Reading substitutions in a nanobody against a C2 domain-containing protein

The target is a C2 domain-containing protein from Selaginella moellendorffii: MVKGALEVHLRGATGIKNTDFLKKCDPYAILTCWRQSFQSTTAKRQGSNPIWNQKFLFVVEDGVSELFIKLYDEDRFTGDDFIGSAKVPLNRVLSELDHPLASYNVIRPSGKVKGEVMVALKFTPKVRRHYRGSHSF

The starting binder is a nanobody, numbered sequentially along its chain: QVQLQESGGGLVQAGGSLRLSCAASGSSFSNYRVGWYRQAPGKEREFVAAIKANGNTGYRDSVKGRFTISRDNAKNTVYLQMNSLKPEDTAVYYCAARDEYSDDDRVYWGQGTQVTVSS

All structures and binding effects described here are computed predictions, not experimental measurements.

Weaker or stronger: the binder with S28→T? Prediction: neither. This CDR1 position makes no lasting contact with the target as serine or threonine, and the starting design remains the running best.

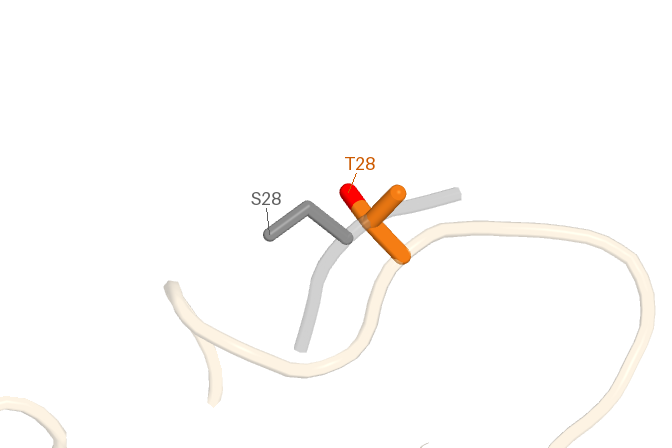
S28→T, with the old side chain gray, the new one orange, and no target residue (blue in close-ups) near enough to draw. In every panel, a dashed line is a polar contact in that particular model; some don't hold up in repeat predictions, and the text doesn't count them.

Would K52→R, in CDR2, be worth keeping? Prediction: not especially; binding barely changes. Arginine keeps the salt bridge to target D81 and the packing against T78, but loses lysine's hydrogen bonds to the T78 and G79 backbone. The charge may matter more than those bonds. Lysine stays.

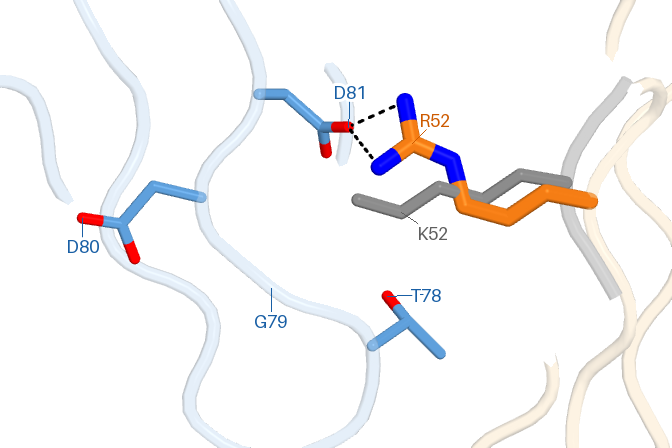
K52→R beside target T78, G79, D80 and D81.

Does R33→K, in CDR1, enhance binding? Prediction: yes, it does. Lysine gives up a hydrogen bond to the backbone of target T19, still lies against F21, and forms salt bridges with both D75 and D81, where arginine paired only with D81. Its compact charged tip may fit better between the acids. This variant becomes the running best.

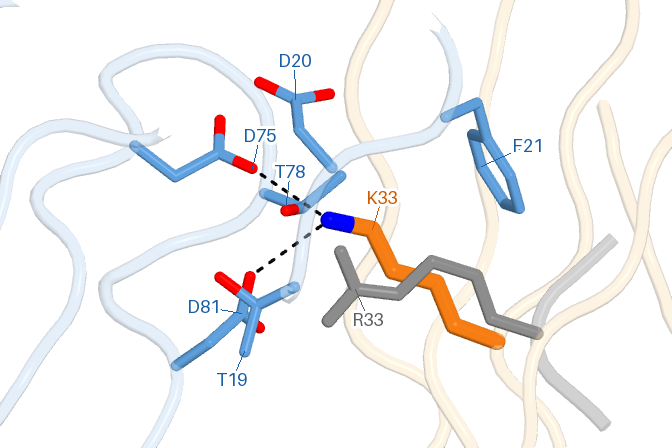
R33→K among target T19, F21, D75 and D81.

Is binding weaker or stronger with Y59→D? Prediction: neither. Both side chains only graze target F77 from CDR2, so the ring probably contributes little. The substitution is left behind.

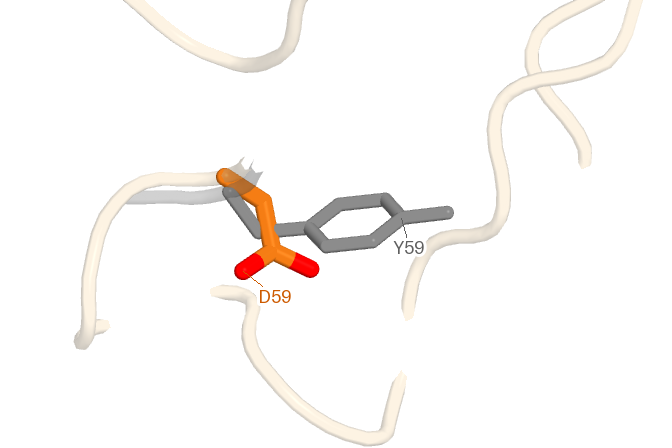
Y59→D, with no target residue close enough to show.

If K52→H were adopted, would it be worth keeping? Prediction: no, binding declines. Histidine hydrogen-bonds to target T78 and D81, but the salt bridge to D81 is gone. Since histidine is mostly uncharged at neutral pH and arginine is tolerated, this position seems to need a positive charge. K52 stays.

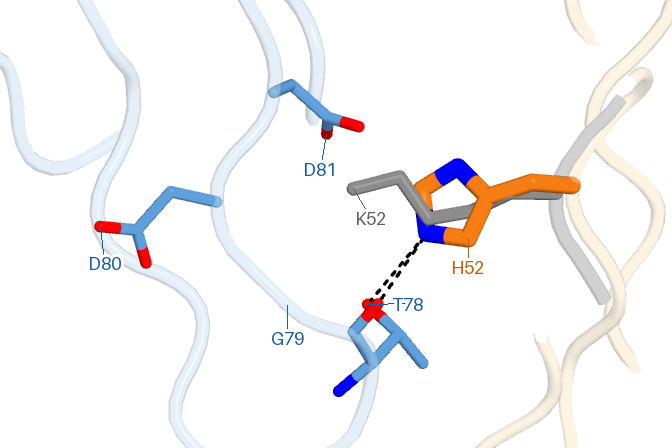
K52→H near target T78, G79, D80 and D81.

Does combining T57→A in CDR2 with R98→F in CDR3 enhance binding? Prediction: yes, binding improves. Position 57 only brushes target F77 and T78 either way. At 98, arginine's hydrogen bonds to target N18 and D20 disappear, and the new ring rests against T19, D20 and F21. Binder K33 also gains a hydrogen bond to target T78. An aromatic neighbour may suit F21, though this variant alone cannot divide the credit. Both substitutions join the running best.

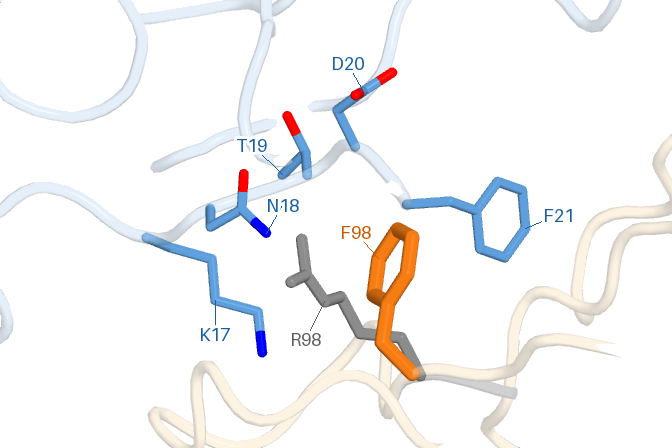
R98→F along the target loop from K17 to F21.

Weaker or stronger: the binder with D103→W and D105→Q, both in CDR3? Prediction: much weaker. Beforehand, binder D103 lies against target K114, while D105 forms a salt bridge with that lysine and a hydrogen bond to the backbone of target N18. The variant cannot be placed reliably on the target, so its contacts are unknown. Lost negative charge or added bulk could be responsible. Neither substitution is kept.

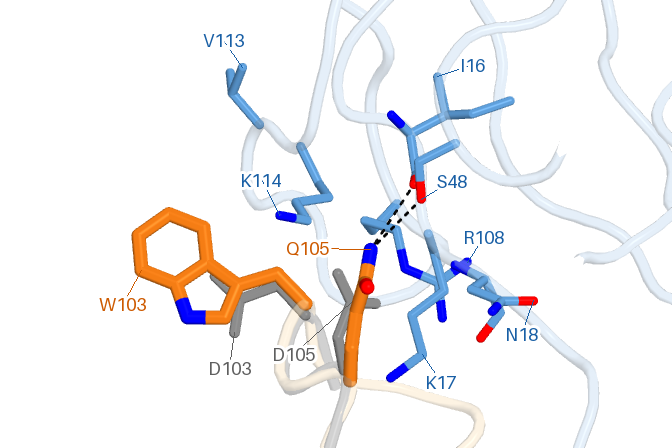
D103→W and D105→Q with target K17, N18, R108 and K114.

Would A57→T, restoring threonine, be worth adopting? Prediction: not especially; binding hardly moves. Either residue sits at the fringe of target F77 and T78. Because this reversal isolates position 57, it points to R98→F as the source of the earlier gain. A57 stays.

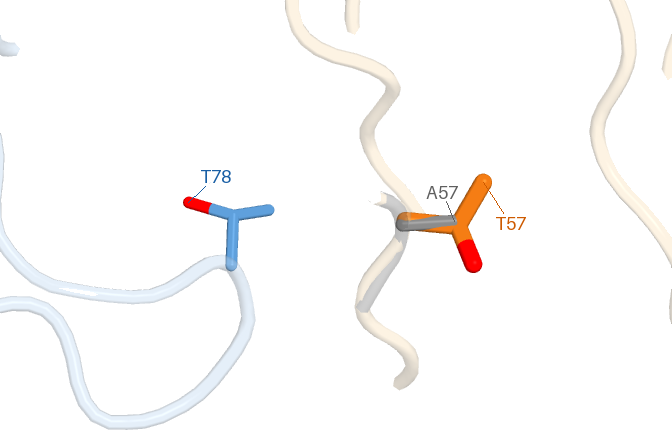
A57→T beside target T78.

Does the D103→E variant enhance binding? Prediction: yes, it binds better. The longer acid keeps its contact with target K114 and also reaches K112. Nearby, binder Y101 gains packing against target P109 and a backbone-to-backbone hydrogen bond with S110. The extra reach may help CDR3 settle along this basic stretch. E103 enters the running best.

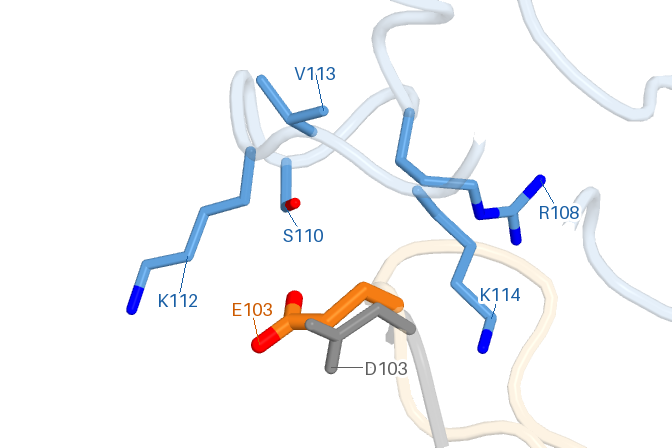
D103→E with target R108, S110, K112 and K114.

Is the binder weaker or stronger with K52→G? Prediction: far weaker. Without a side chain, the position loses its salt bridge to target D81, its hydrogen bond to the D80 backbone and most of its contact with T78. This supports a need for positive charge here, and lysine is retained.

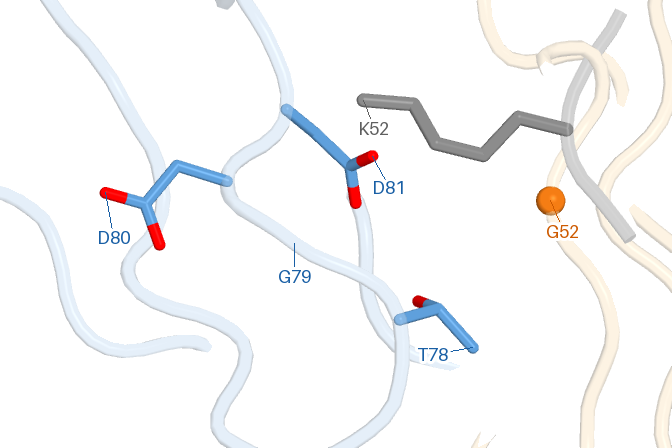
K52→G facing target T78, G79, D80 and D81.

Would Y101→L together with E103→D be worth keeping? Prediction: not especially; binding is about the same. Leucine loses tyrosine's contacts with target P109 and S110. Aspartate leaves target K112 and K114 for a salt bridge with R108 and a hydrogen bond to S110, which may compensate. The running best is unchanged.

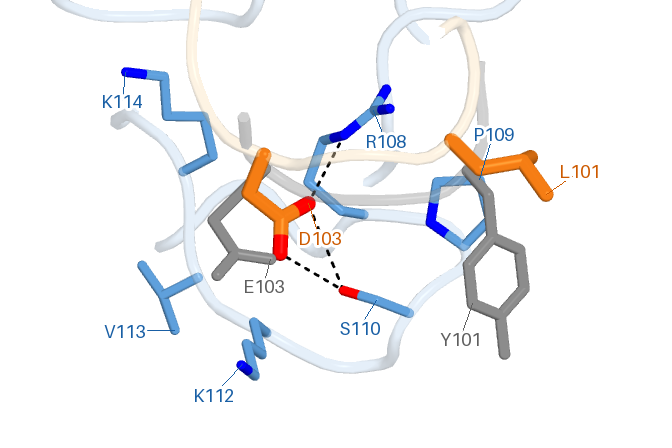
Y101→L and E103→D with target R108, P109, S110, K112 and K114.

Does Y101→L alone enhance binding? Prediction: no, binding is essentially unaltered. The contacts with target P109 and S110 give way to a hydrogen bond from leucine's backbone to R108. Tyrosine stays, though it appears replaceable. With leucine here, either acid at binder position 103 fares similarly, so glutamate's advantage may depend on its neighbours.

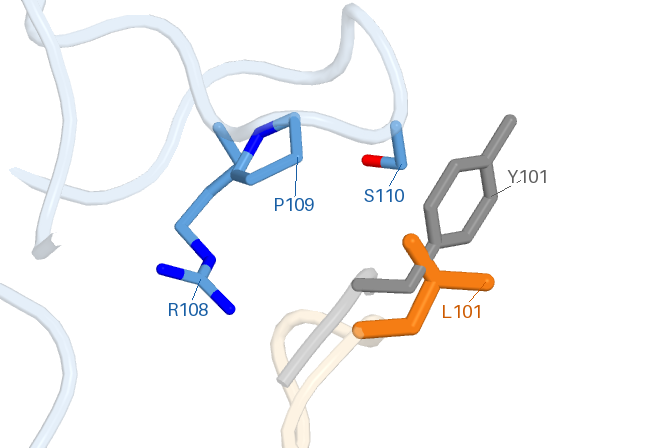
Y101→L beside target R108, P109 and S110.

Weaker or stronger: the binder with F98→W and D105→E? Prediction: much weaker. In the running best, F98 fits against target T19, D20 and F21, and binder D105 links target N18 and K114. No dependable bound arrangement emerges for the variant. Both substitutions preserve chemical character but add size, so crowding is plausible at either site. Both are dropped.

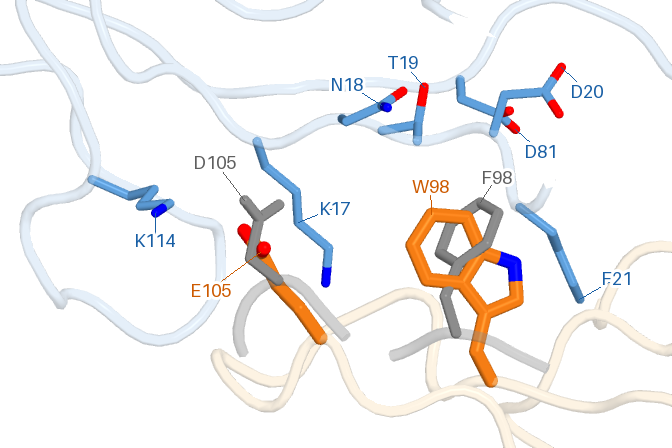
F98→W and D105→E with target N18, T19, D20, F21 and K114.

If E100→F and D104→Q were adopted in CDR3, would they be worth keeping? Prediction: no, binding declines sharply. Position 104 keeps its backbone hydrogen bond to target K17. Phenylalanine removes a like-charge pairing with target D81 and touches T19, D81 and F82, but binder K33 loses its hydrogen bond to target T78 and its packing against T78 and D81. That disturbance may outweigh the new contacts, though neither substitution can be blamed alone. The running best stands.

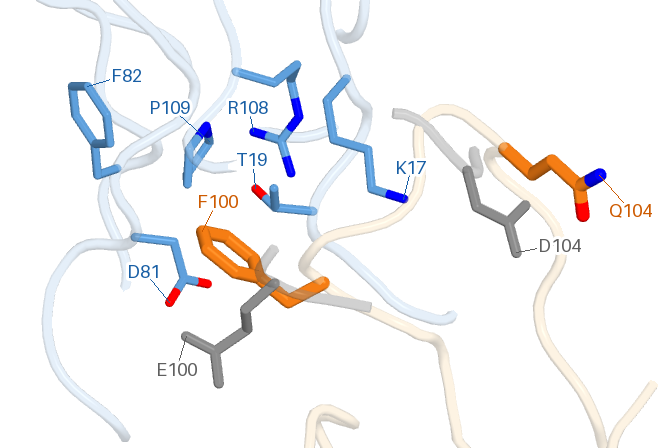
E100→F and D104→Q with target K17, T19, D81, F82 and R108.

Does N56→D, in CDR2, enhance binding? Prediction: no, it makes little difference. Either residue only skims target T78. A salt bridge appears between binder D61 and target R76 without evident benefit, and N56 stays.

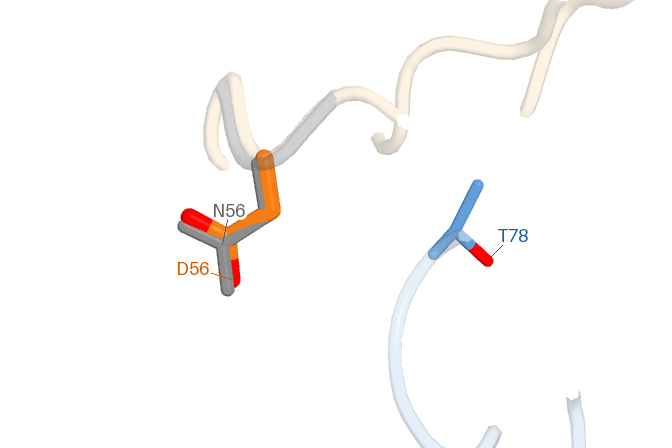
N56→D near target T78.

Is binding weaker or stronger with E100→V? Prediction: far weaker. Valine touches target T19 and keeps the backbone hydrogen bond to R108, yet binder K33 loses the same contacts as in the variant carrying E100→F. Although glutamate sits near the like charge of target D81, it may help hold that lysine in place. E100 stays.

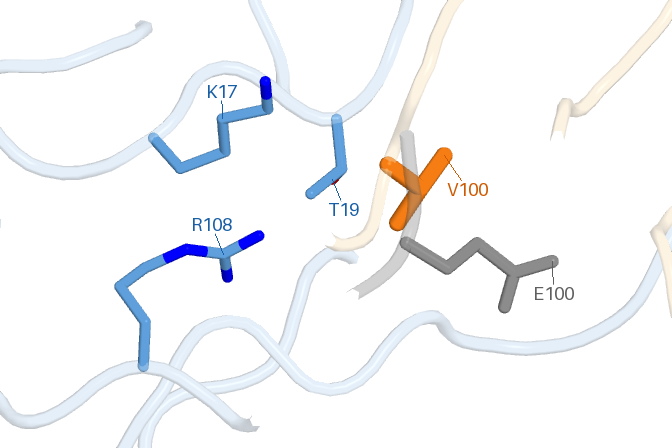
E100→V with target K17, T19 and R108.

Would K33→Y with G35→E, both in CDR1, be worth adopting? Prediction: no, binding falls steeply. Both new side chains rest against target F21, which glycine scarcely reached, but lysine's salt bridges to D75 and D81 and its hydrogen bond to T78 vanish. Removing a positive charge and adding a negative one probably suits this acidic patch poorly, though the effects are not separated. Neither is carried forward.

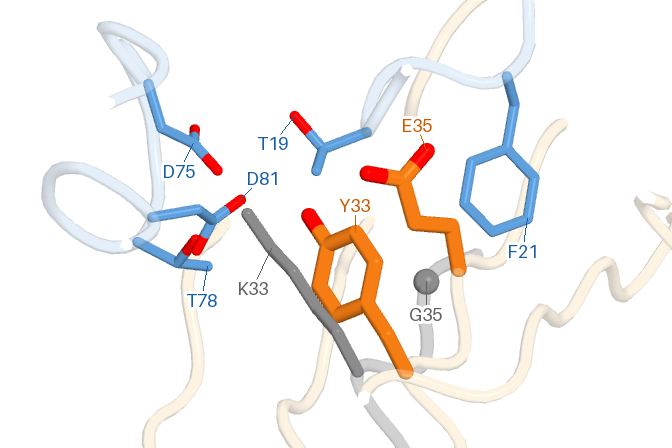
K33→Y and G35→E with target F21, D75, T78 and D81.

Does A96→M, in CDR3, enhance binding? Prediction: no, it greatly reduces binding. Alanine sits against target F21, whereas methionine finds no stable contact, and binder K33 and Y37 also lose touch with that ring. The larger side chain probably takes up space the ring needs. Alanine stays.

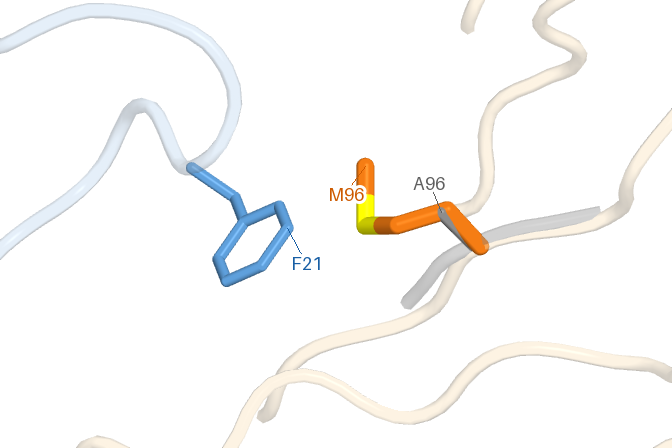
A96→M beside target F21.

The overall best design carries R33→K, T57→A, R98→F and D103→E, and is predicted to bind far better than the start, with moderate confidence in its modelled interface: QVQLQESGGGLVQAGGSLRLSCAASGSSFSNYKVGWYRQAPGKEREFVAAIKANGNAGYRDSVKGRFTISRDNAKNTVYLQMNSLKPEDTAVYYCAAFDEYSEDDRVYWGQGTQVTVSS

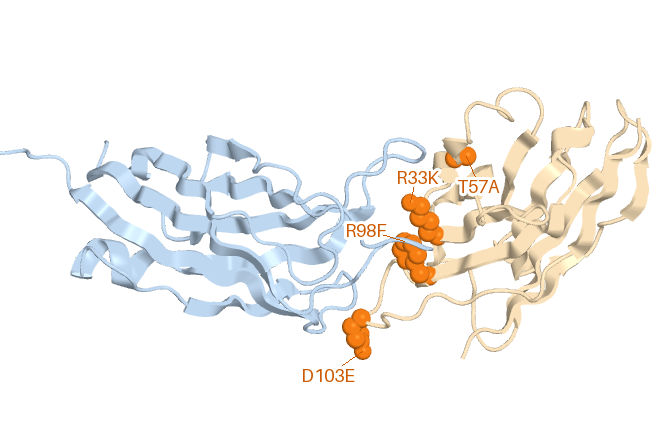
The final complex, with the target pale blue, the binder pale orange and the side chains that differ from the start as orange spheres.

Against this target, the predictions favor a hydrophobic cradle for F21 and L22. Binder Y37 and W109 meet both residues, while A96, F98 and V107 surround the ring. Position 96 appears to need a small side chain, and 98 does better with phenylalanine than arginine. Binder F47 covers target F77.

They also favor positive charge facing the target's acids, with binder K33 bridging target D75 and D81, and lysine or arginine at binder position 52 pairing with D81. CDR3 does best staying acidic, with glutamate at 100, an acid at 103 (glutamate when paired with Y101) and aspartate at 105, while its backbone hydrogen-bonds to target K17 and R108.

The substitutions tried at binder positions 28, 56, 57, 59 and 101 matter little. The predictions argue against removing the charge at 52, enlarging 96 or making 100 hydrophobic. From paired substitutions only, they also caution against tyrosine at 33 with an acid at 35, and against tryptophan at 98 or 103 with a longer side chain at 105.